# Designing a Minibinder for a COX Assembly Protein

How can a small protein cover a nonpolar surface that is interspersed with charges? The site on our target, a COX assembly mitochondrial protein from Acytosteliales, is largely helical and mixes leucines and phenylalanines with lysines, arginines and acids. Burying its hydrocarbon is favorable, but stripping water from its polar groups has a cost.

Target sequence: MTIGDSLNNNSNNKKTGQDNVEKDMGYMSIPDSEIIVPNAIDSYLRKKLKDQTLTDCESSVREFARCTEDKLFSVIWECKEQQQKMRECLTSHTTPERLQALKREWIDHTKQKIWELKKQHEQDLLNNNKTN

Starting binder, 66 residues: DIISSILEEILSIVELFIDQFDDDDAPTLKKKIKKIKKTGKSPKEKIRLLRSAFQKYLRSALSRRR

In silico complex, binder last:
């Protein structure tokens, strides 16, 4: 798409919704440095990672839970293998790399929202000028 | 002394889950654990209470999966 086409086509070739779904990649022009991850979001993403980790490790957690059901003291030695397997799964899935992937998703989603609001504002200005 | 060591290991396991699950039920379990720690009950009785509270928590947490 050339600059001239962009200027001419803003009003002519738009179909509602299709550009948003398939190919509006304009949000990518927003640099990461403009997106600050608030502490509340960092906490939310850490909780989301823990939730994903539980889902990924569900079978080992269920195996441990099942092993503990009829044991009091013996859980320490009779379920030690299940406990170690579960602990390894849980700790190996709560990695900084996975947290960064969640942060990337949130940043990109935030950029998309900002881009959509920018486009809505530009449309509102066009509508307002028309009625004035 | 051995029973006290078992109590400490069980507490370590339970605290791992509180840290990992951080859900609506986690604050309730955390309060129960603090209460159990402060009671004057024997270590064996504390283990029994911890097991009961923890199994209830696990059942609730796992039922929300699927």
């Amino acid at each position: 798409m050339t600059i001239g086409d962009s200027l001419n086509n803003n009003s002519n070739n738009k179909k509602t919704g299709q550009d948003n779904v398939e190919k509006d990649m304009g949000y990518m022009s927003i640099p990461d440095s403009e997106i600050i991850v608030p502490n509340a979001i960092d906490s939310y993403l850490r909780k989301k990672l823990k939730d994903q980790t539980l889902t990924d490790c569900e079978s080992s957690v269920r195996e441990f839970a099942r092993c503990t059901e009829d044991k009091l003291f013996s859980v320490i030695w009779e379920c030690k293998e299940q406990q170690q397997k579960m602990r390894e799964c849980l700790t190996s899935h709560t990695t900084p790399e996975r947290l960064q992937a969640l942060k990337r998703e949130w940043i990109d989603h935030t950029k998309q929202k900002i881009w959509e609001l920018k486009k809505q504002h530009e449309q509102d200005l066009l509508n307002n000028n028309k009625t004035n | 002394d051995i029973i006290s060591s078992i109590l400490e290991e069980i507490l370590s396991i339970v605290e791992l889950f509180i840290d990992q699950f951080d859900d609506d039920d986690a604050p309730t379990l955390k309060k129960k654990i603090k209460k159990i720690k402060k009671t004057g009950k024997s270590p064996k009785e504390k283990i029994r209470l911890l097991r009961s509270a923890f199994q209830k928590y696990l059942r609730s947490a796992l039922s929300r999966r699927r």

Each effect described here comes from assessing a predicted complex, so structures and outcomes alike are computed, not measured. Every candidate mutates the working design, the best binder so far, and is compared with it.

## Candidate 1: p.Leu62Trp

With p.Leu62Trp, the binder is predicted to bind far more weakly than the working design. Binder Leu62, in helix 3, lies against target Val61 and Arg62 and forms a backbone hydrogen bond to the latter. The mutant cannot be placed reliably, so its contacts are unknown, though the indole may be too bulky. Leucine stays.

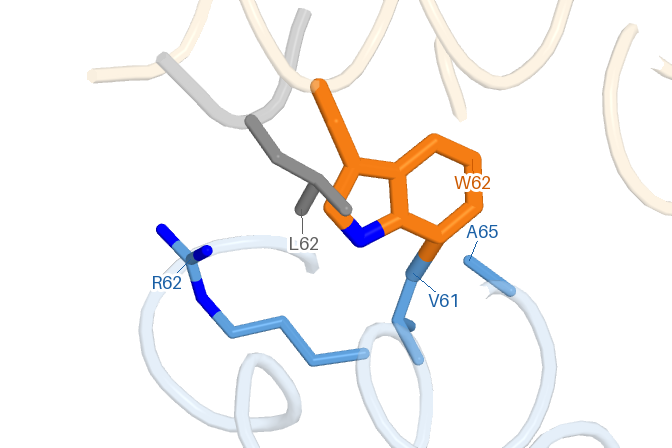
Position 62 with p.Leu62Trp near target Val61, Arg62 and Ala65, with the old side chain gray, the new one orange and target residues blue. Here and below, any dashes link polar atoms that lie close in one sampled model; the text goes by what most predictions agree on, which may be fewer bonds.

## Candidate 2: p.Ile6Met/p.Leu62Phe/p.Arg66Lys

The set p.Ile6Met/p.Leu62Phe/p.Arg66Lys signals a predicted loss of affinity. Binder Ile6, in helix 1, touches target Phe73 and Ile76, while terminal Arg66 has no stable partner. Again, no dependable arrangement emerges. Another aromatic at binder position 62 is suspect, but the mutations cannot be judged separately, and none is kept.

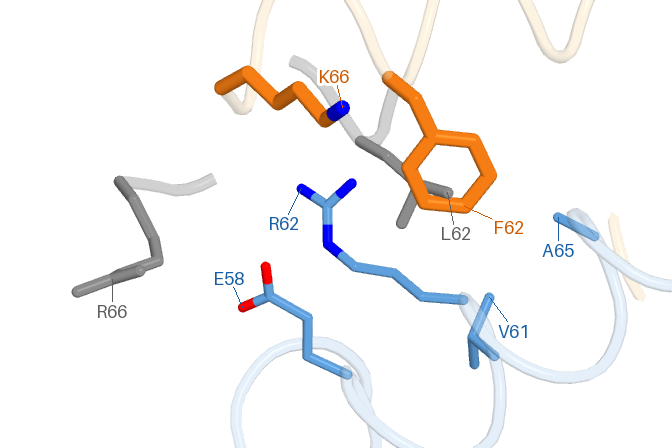
The p.Leu62Phe/p.Arg66Lys mutations, with target Glu58, Val61, Arg62 and Ala65.

## Candidate 3: p.Arg65Ile

After p.Arg65Ile, modelled binding moves upward. In the binder's tail, Arg65 forms a salt bridge with target Asp51, hydrogen-bonds to Thr55 and touches Leu54. Isoleucine gives up the polar bonds and rests against target Leu54, Thr55 and Glu58. Exposed salt bridges compete with water, so compact nonpolar contact may be worth more here. The mutation joins the working design.

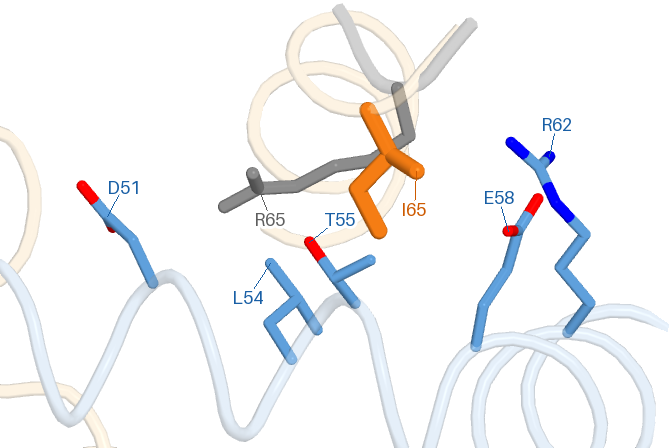
The p.Arg65Ile mutation, with target Asp51, Leu54, Thr55, Glu58 and Arg62.

## Candidate 4: p.Ala61Leu

Against the working design, p.Ala61Leu is predicted to make a better binder. Binder Ala61, in helix 3, only grazes target Leu54, whereas leucine makes full contact, plausibly filling a gap. Binder Phe17 also trades target Val61 and Leu90 for Phe64. We keep Leu61.

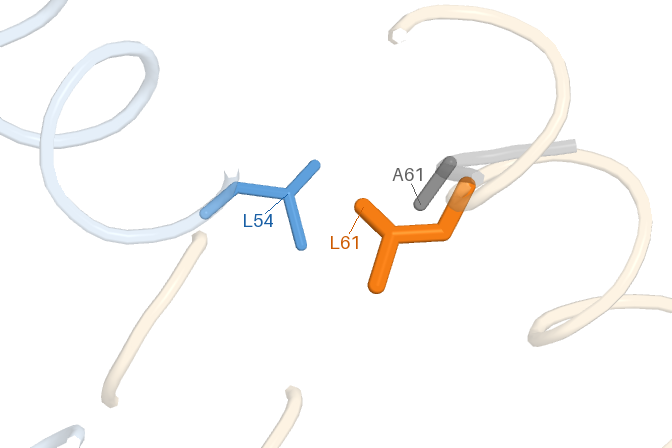
The p.Ala61Leu mutation beside target Leu54.

## Candidate 5: p.Phe54Met

With p.Phe54Met, the binder is expected to bind more strongly. Both side chains reach target Phe64 from helix 3, but flexible methionine may let the surfaces settle together more comfortably. Elsewhere, binder Leu16 gains target Leu90 and binder Asp23 pairs with target Lys47, although binder Ile47 loses target Leu72. Met54 is carried forward.

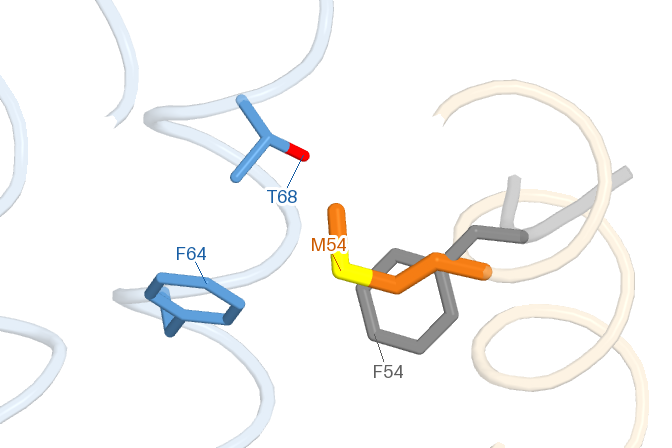
The p.Phe54Met mutation, with target Phe64 and Thr68.

## Candidate 6: p.Ala26Ser

For p.Ala26Ser, the prediction indicates essentially unchanged affinity. Neither residue at this position in binder helix 2 makes lasting contact with the target, which probably explains the indifference. Alanine remains.

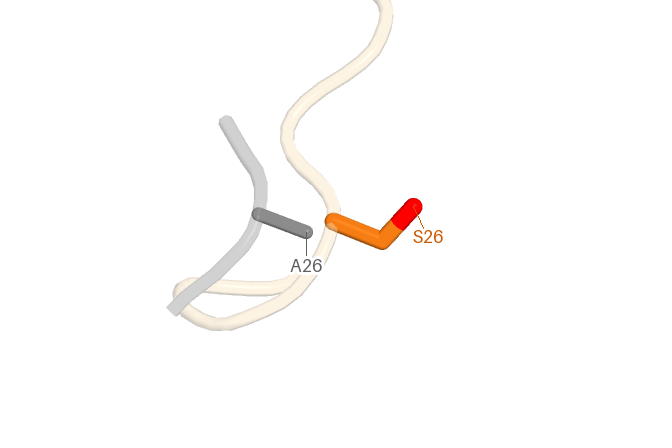
The p.Ala26Ser mutation, with no target residue near enough to draw.

## Candidate 7: p.Arg48Lys

After p.Arg48Lys, computed binding moves neither appreciably up nor down. Both residues lean on target Leu72 from binder helix 3, and either seems able to supply a hydrocarbon stem with a positive tip. Arginine remains.

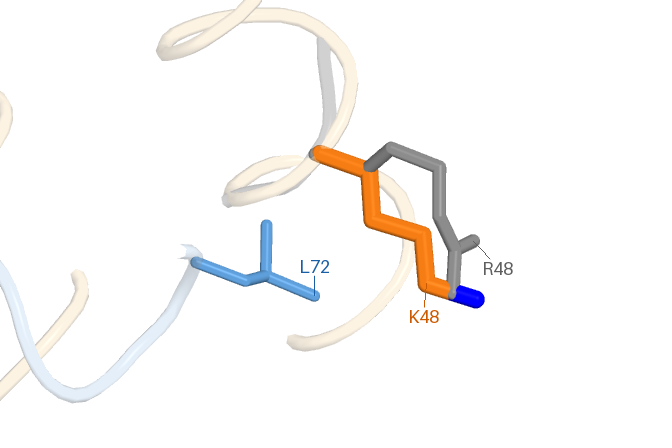
The p.Arg48Lys mutation beside target Leu72.

## Candidate 8: p.Gln20Gly/p.Phe21Leu/p.Lys44Ala

Against the working design, p.Gln20Gly/p.Phe21Leu/p.Lys44Ala is predicted to make a much poorer binder. Ending helix 1, binder Gln20 touches target Leu90 and hydrogen-bonds to Thr94; glycine does neither. In the following loop, Leu21 retains target Leu90 but loses Leu54, and in helix 3, Ala44 no longer reaches target Phe73. Binder Ile13 and Phe17 also leave target Phe64. The cost cannot be assigned among these losses, and the set is discarded.

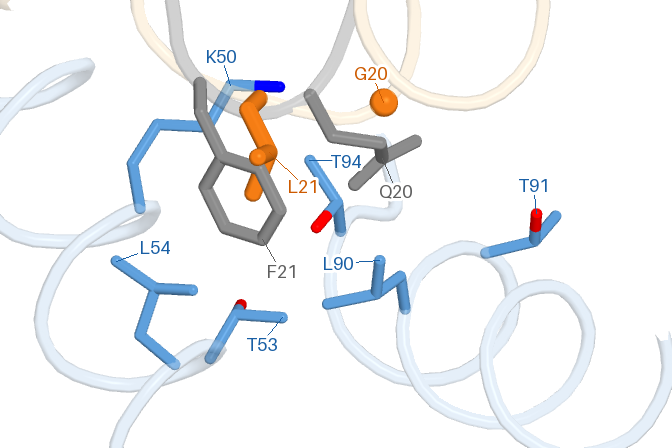
The p.Gln20Gly/p.Phe21Leu mutations, with target Lys50, Thr53, Leu54, Leu90, Thr91 and Thr94.

## Candidate 9: p.Glu9Gln/p.Phe21Ala/p.Gln55Lys

With p.Glu9Gln/p.Phe21Ala/p.Gln55Lys, the binder is predicted to bind more strongly. Binder position 9, in helix 1, still touches target Ile76. Ala21 exchanges the ring's contacts with target Leu54 and Leu90 for a backbone hydrogen bond to Lys50, and binder Asp23 switches its salt bridge from target Lys47 to Lys50. In helix 3, Lys55 only brushes target Thr68 and Glu69, where glutamine hydrogen-bonds to Thr68. The rearranged loop may help, but no mutation is isolated. All three enter the working design.

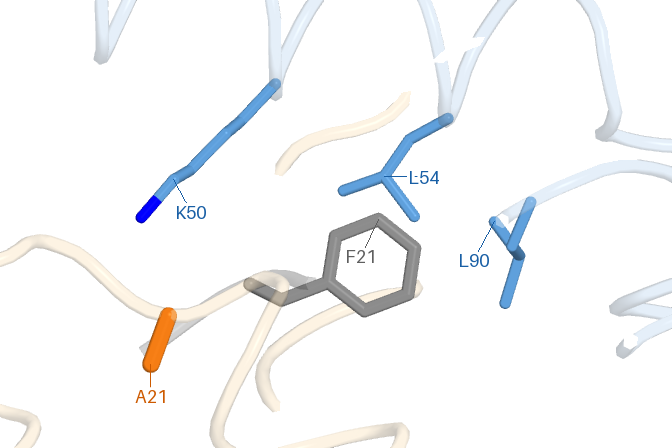
The p.Phe21Ala mutation, with target Lys50, Leu54 and Leu90.

## Candidate 10: p.Met54Asn

The mutation p.Met54Asn signals a large predicted loss of affinity. Binder Met54 lies against target Phe64 and Thr68, while asparagine offers a hydrogen bond to the Thr68 backbone instead. The binder shifts, and its Ile13 also leaves target Phe64. A short polar amide seems a poor cover for that ring, so methionine stays.

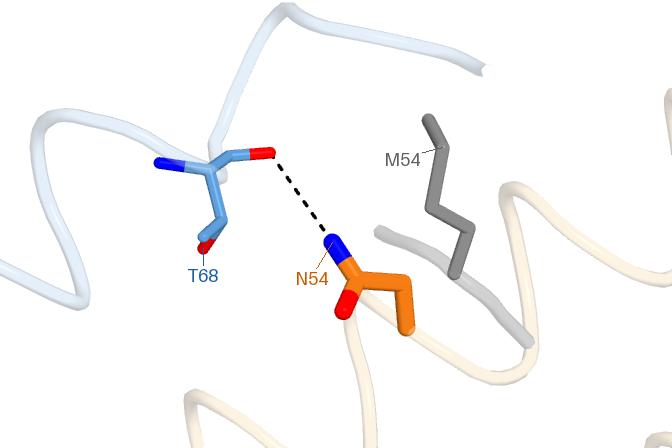
The p.Met54Asn mutation beside target Thr68, with the old binder laid onto the new pose.

## Candidate 11: p.Arg51Met

After p.Arg51Met, modelled binding moves downward. From helix 3, binder Arg51 hydrogen-bonds to the backbone of target Thr68 and Lys71 while touching Leu72. Methionine keeps Leu72 and adds Val75, but cannot donate those bonds, which probably matter more. The salt bridge from binder Arg64 to target Asp51 also disappears. We retain arginine.

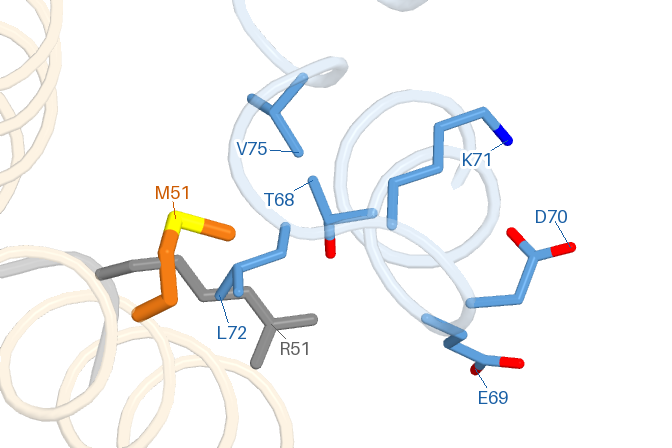
The p.Arg51Met mutation, with target Thr68, Glu69, Asp70, Lys71, Leu72 and Val75.

## Candidate 12: p.Ile10Tyr

Against the working design, p.Ile10Tyr is predicted to make a poorer binder. In helix 1, binder Ile10 touches target Ile76. Tyrosine preserves this, adds Leu72 and Val75, and hydrogen-bonds to the Leu72 backbone, although binder Asp23 loses target Lys50. The richer local contacts do not explain the decline. Isoleucine stays.

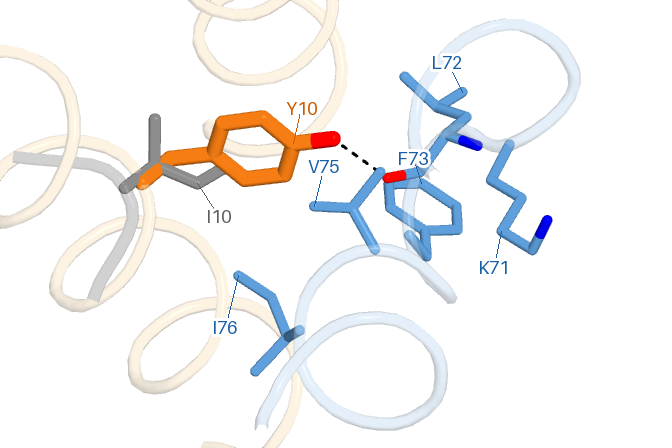
The p.Ile10Tyr mutation, with target Lys71, Leu72, Phe73, Val75 and Ile76.

## Candidate 13: p.Phe17Tyr

With p.Phe17Tyr, the binder is expected to bind far more weakly. Binder Phe17, in helix 1, sits against target Phe64 and Met86; tyrosine meets Met86 and Leu90 instead. Binder Ser12, Ile13 and Leu16 lose target Arg87, Phe64 and Leu90, respectively. The hydroxyl probably fits badly in these nonpolar surroundings and displaces the helix. Phenylalanine stays.

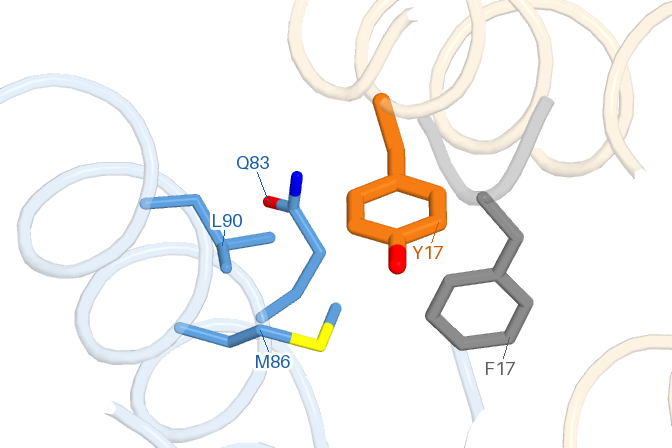
The p.Phe17Tyr mutation, with target Gln83, Met86 and Leu90 and the old binder laid onto the new pose.

## Candidate 14: p.Arg66Tyr

For p.Arg66Tyr, the prediction indicates a large loss of affinity. Binder Arg66 merely skims target Thr55, yet the tyrosine mutant has no reliable placement. So faint a contact does not account for the effect. Arginine is retained.

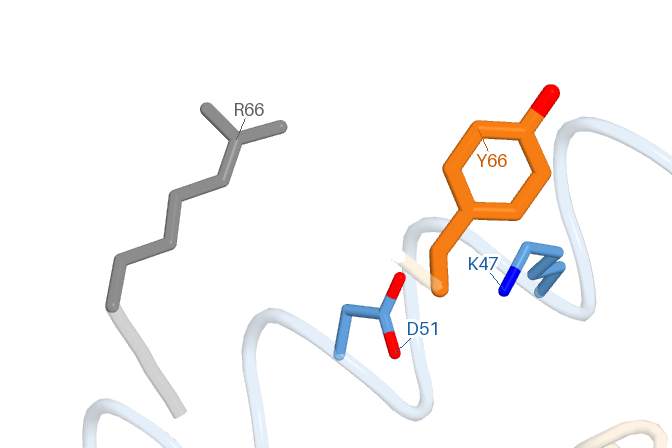
The p.Arg66Tyr mutation near target Lys47 and Asp51, with the variant laid onto the earlier design's pose.

## Candidate 15: p.Gln9Met/p.Gln20Tyr/p.Ala21Gln

After p.Gln9Met/p.Gln20Tyr/p.Ala21Gln, computed binding moves sharply downward. Binder Met9 extends beyond target Ile76 to Phe64, Val75 and Gln83. Tyr20 preserves the contacts with target Leu90 and Thr94 and adds Lys50, Thr53 and Leu54, while Gln21 loses the backbone bond to Lys50. Crowding near the loop is possible, but the contacts identify no culprit. None is kept.

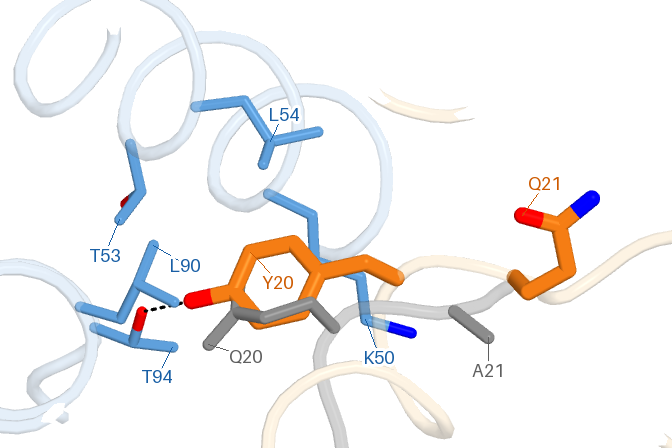
The p.Gln20Tyr/p.Ala21Gln mutations, with target Lys50, Thr53, Leu54, Leu90 and Thr94.

## Candidate 16: p.Leu62Glu

Against the working design, p.Leu62Glu is predicted to make a much poorer binder. Glutamate forms salt bridges with target Arg62 and Arg66 but gives up leucine's contact with Val61. Binder Ser12, Leu16 and Asp23 also lose target Arg87, Leu90 and Lys50, respectively. Charge pairing apparently cannot replace the nonpolar fit, and leucine stays.

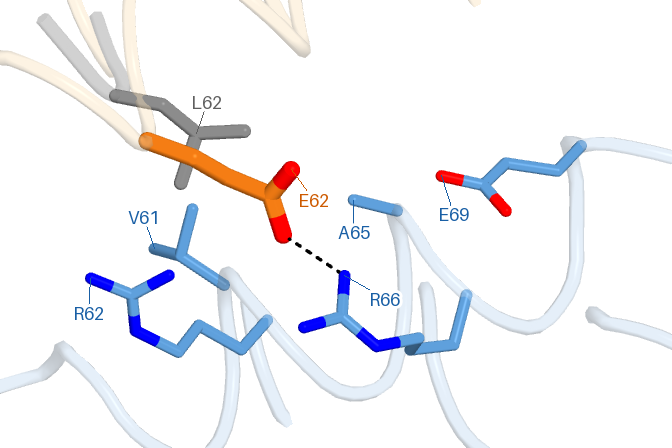
The p.Leu62Glu mutation, with target Val61, Arg62, Ala65, Arg66 and Glu69.

## Candidate 17: p.Leu62Ile

With p.Leu62Ile, the binder is predicted to bind far more weakly. Isoleucine still touches target Arg62 but misses Val61, and the same distant contacts disappear as with glutamate. Because it branches closer to the backbone than its isomer, shape seems to matter as well as hydrophobicity. That reading also fits the aromatic replacements. Leucine is retained.

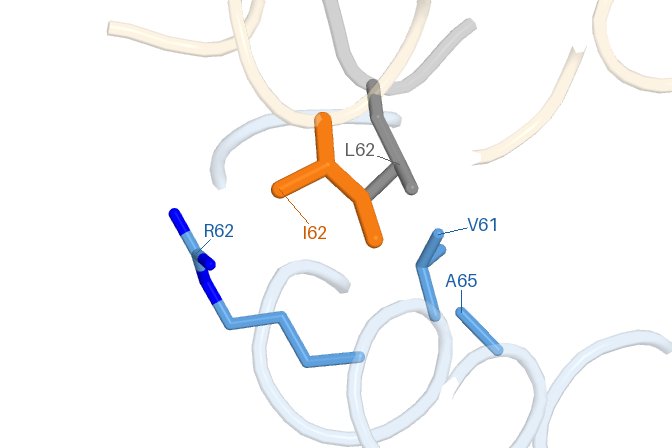
The p.Leu62Ile mutation, with target Val61, Arg62 and Ala65.

## What this target asks of a binder

The best design is candidate 9, carrying p.Glu9Gln/p.Phe21Ala/p.Phe54Met/p.Gln55Lys/p.Ala61Leu/p.Arg65Ile. It has a confidently modelled interface and is predicted to bind far better than the starting binder.

Final sequence: DIISSILEQILSIVELFIDQADDDDAPTLKKKIKKIKKTGKSPKEKIRLLRSAMKKYLRSLLSRIR

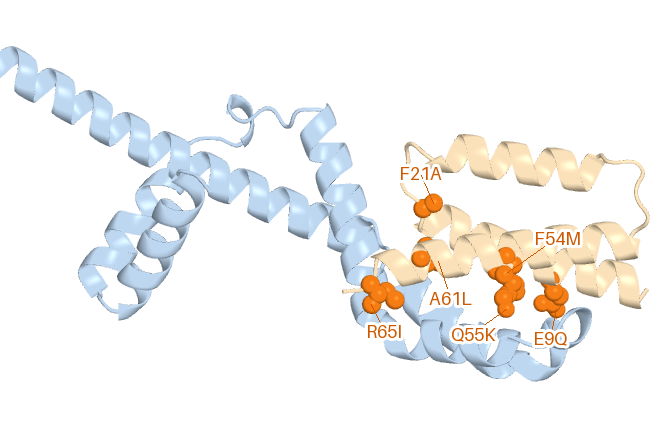
The whole final complex, with the target pale blue, the binder pale orange and side chains that differ from the start as orange spheres.

The predictions favor a fitted nonpolar surface on binder helices 1 and 3. Binder Ile13, Phe17, Met54 and Leu58 surround target Phe64, with phenylalanine preferred to tyrosine at 17 and methionine preferred to phenylalanine or asparagine at 54. Target Leu54 is well served by aliphatic side chains at binder positions 61 and 65, and target Val61 by leucine specifically at 62.

Around this surface, the predictions favor binder Arg51 as a donor to the target backbone. The best design also bonds binder Gln20 to target Thr94 and sets a small Ala21 and an acidic loop beside target Lys47 and Lys50, although these features are not tested singly. Binder positions 26 and 48 tolerate the conservative changes tried.

The predictions argue against polar groups facing target Phe64, tyrosine at binder positions 10 or 66, and aromatic, acidic or beta-branched replacements for binder Leu62. Extra contacts alone do not ensure better modelled binding, so judge each side chain by its fit and by what happens across the rest of the interface.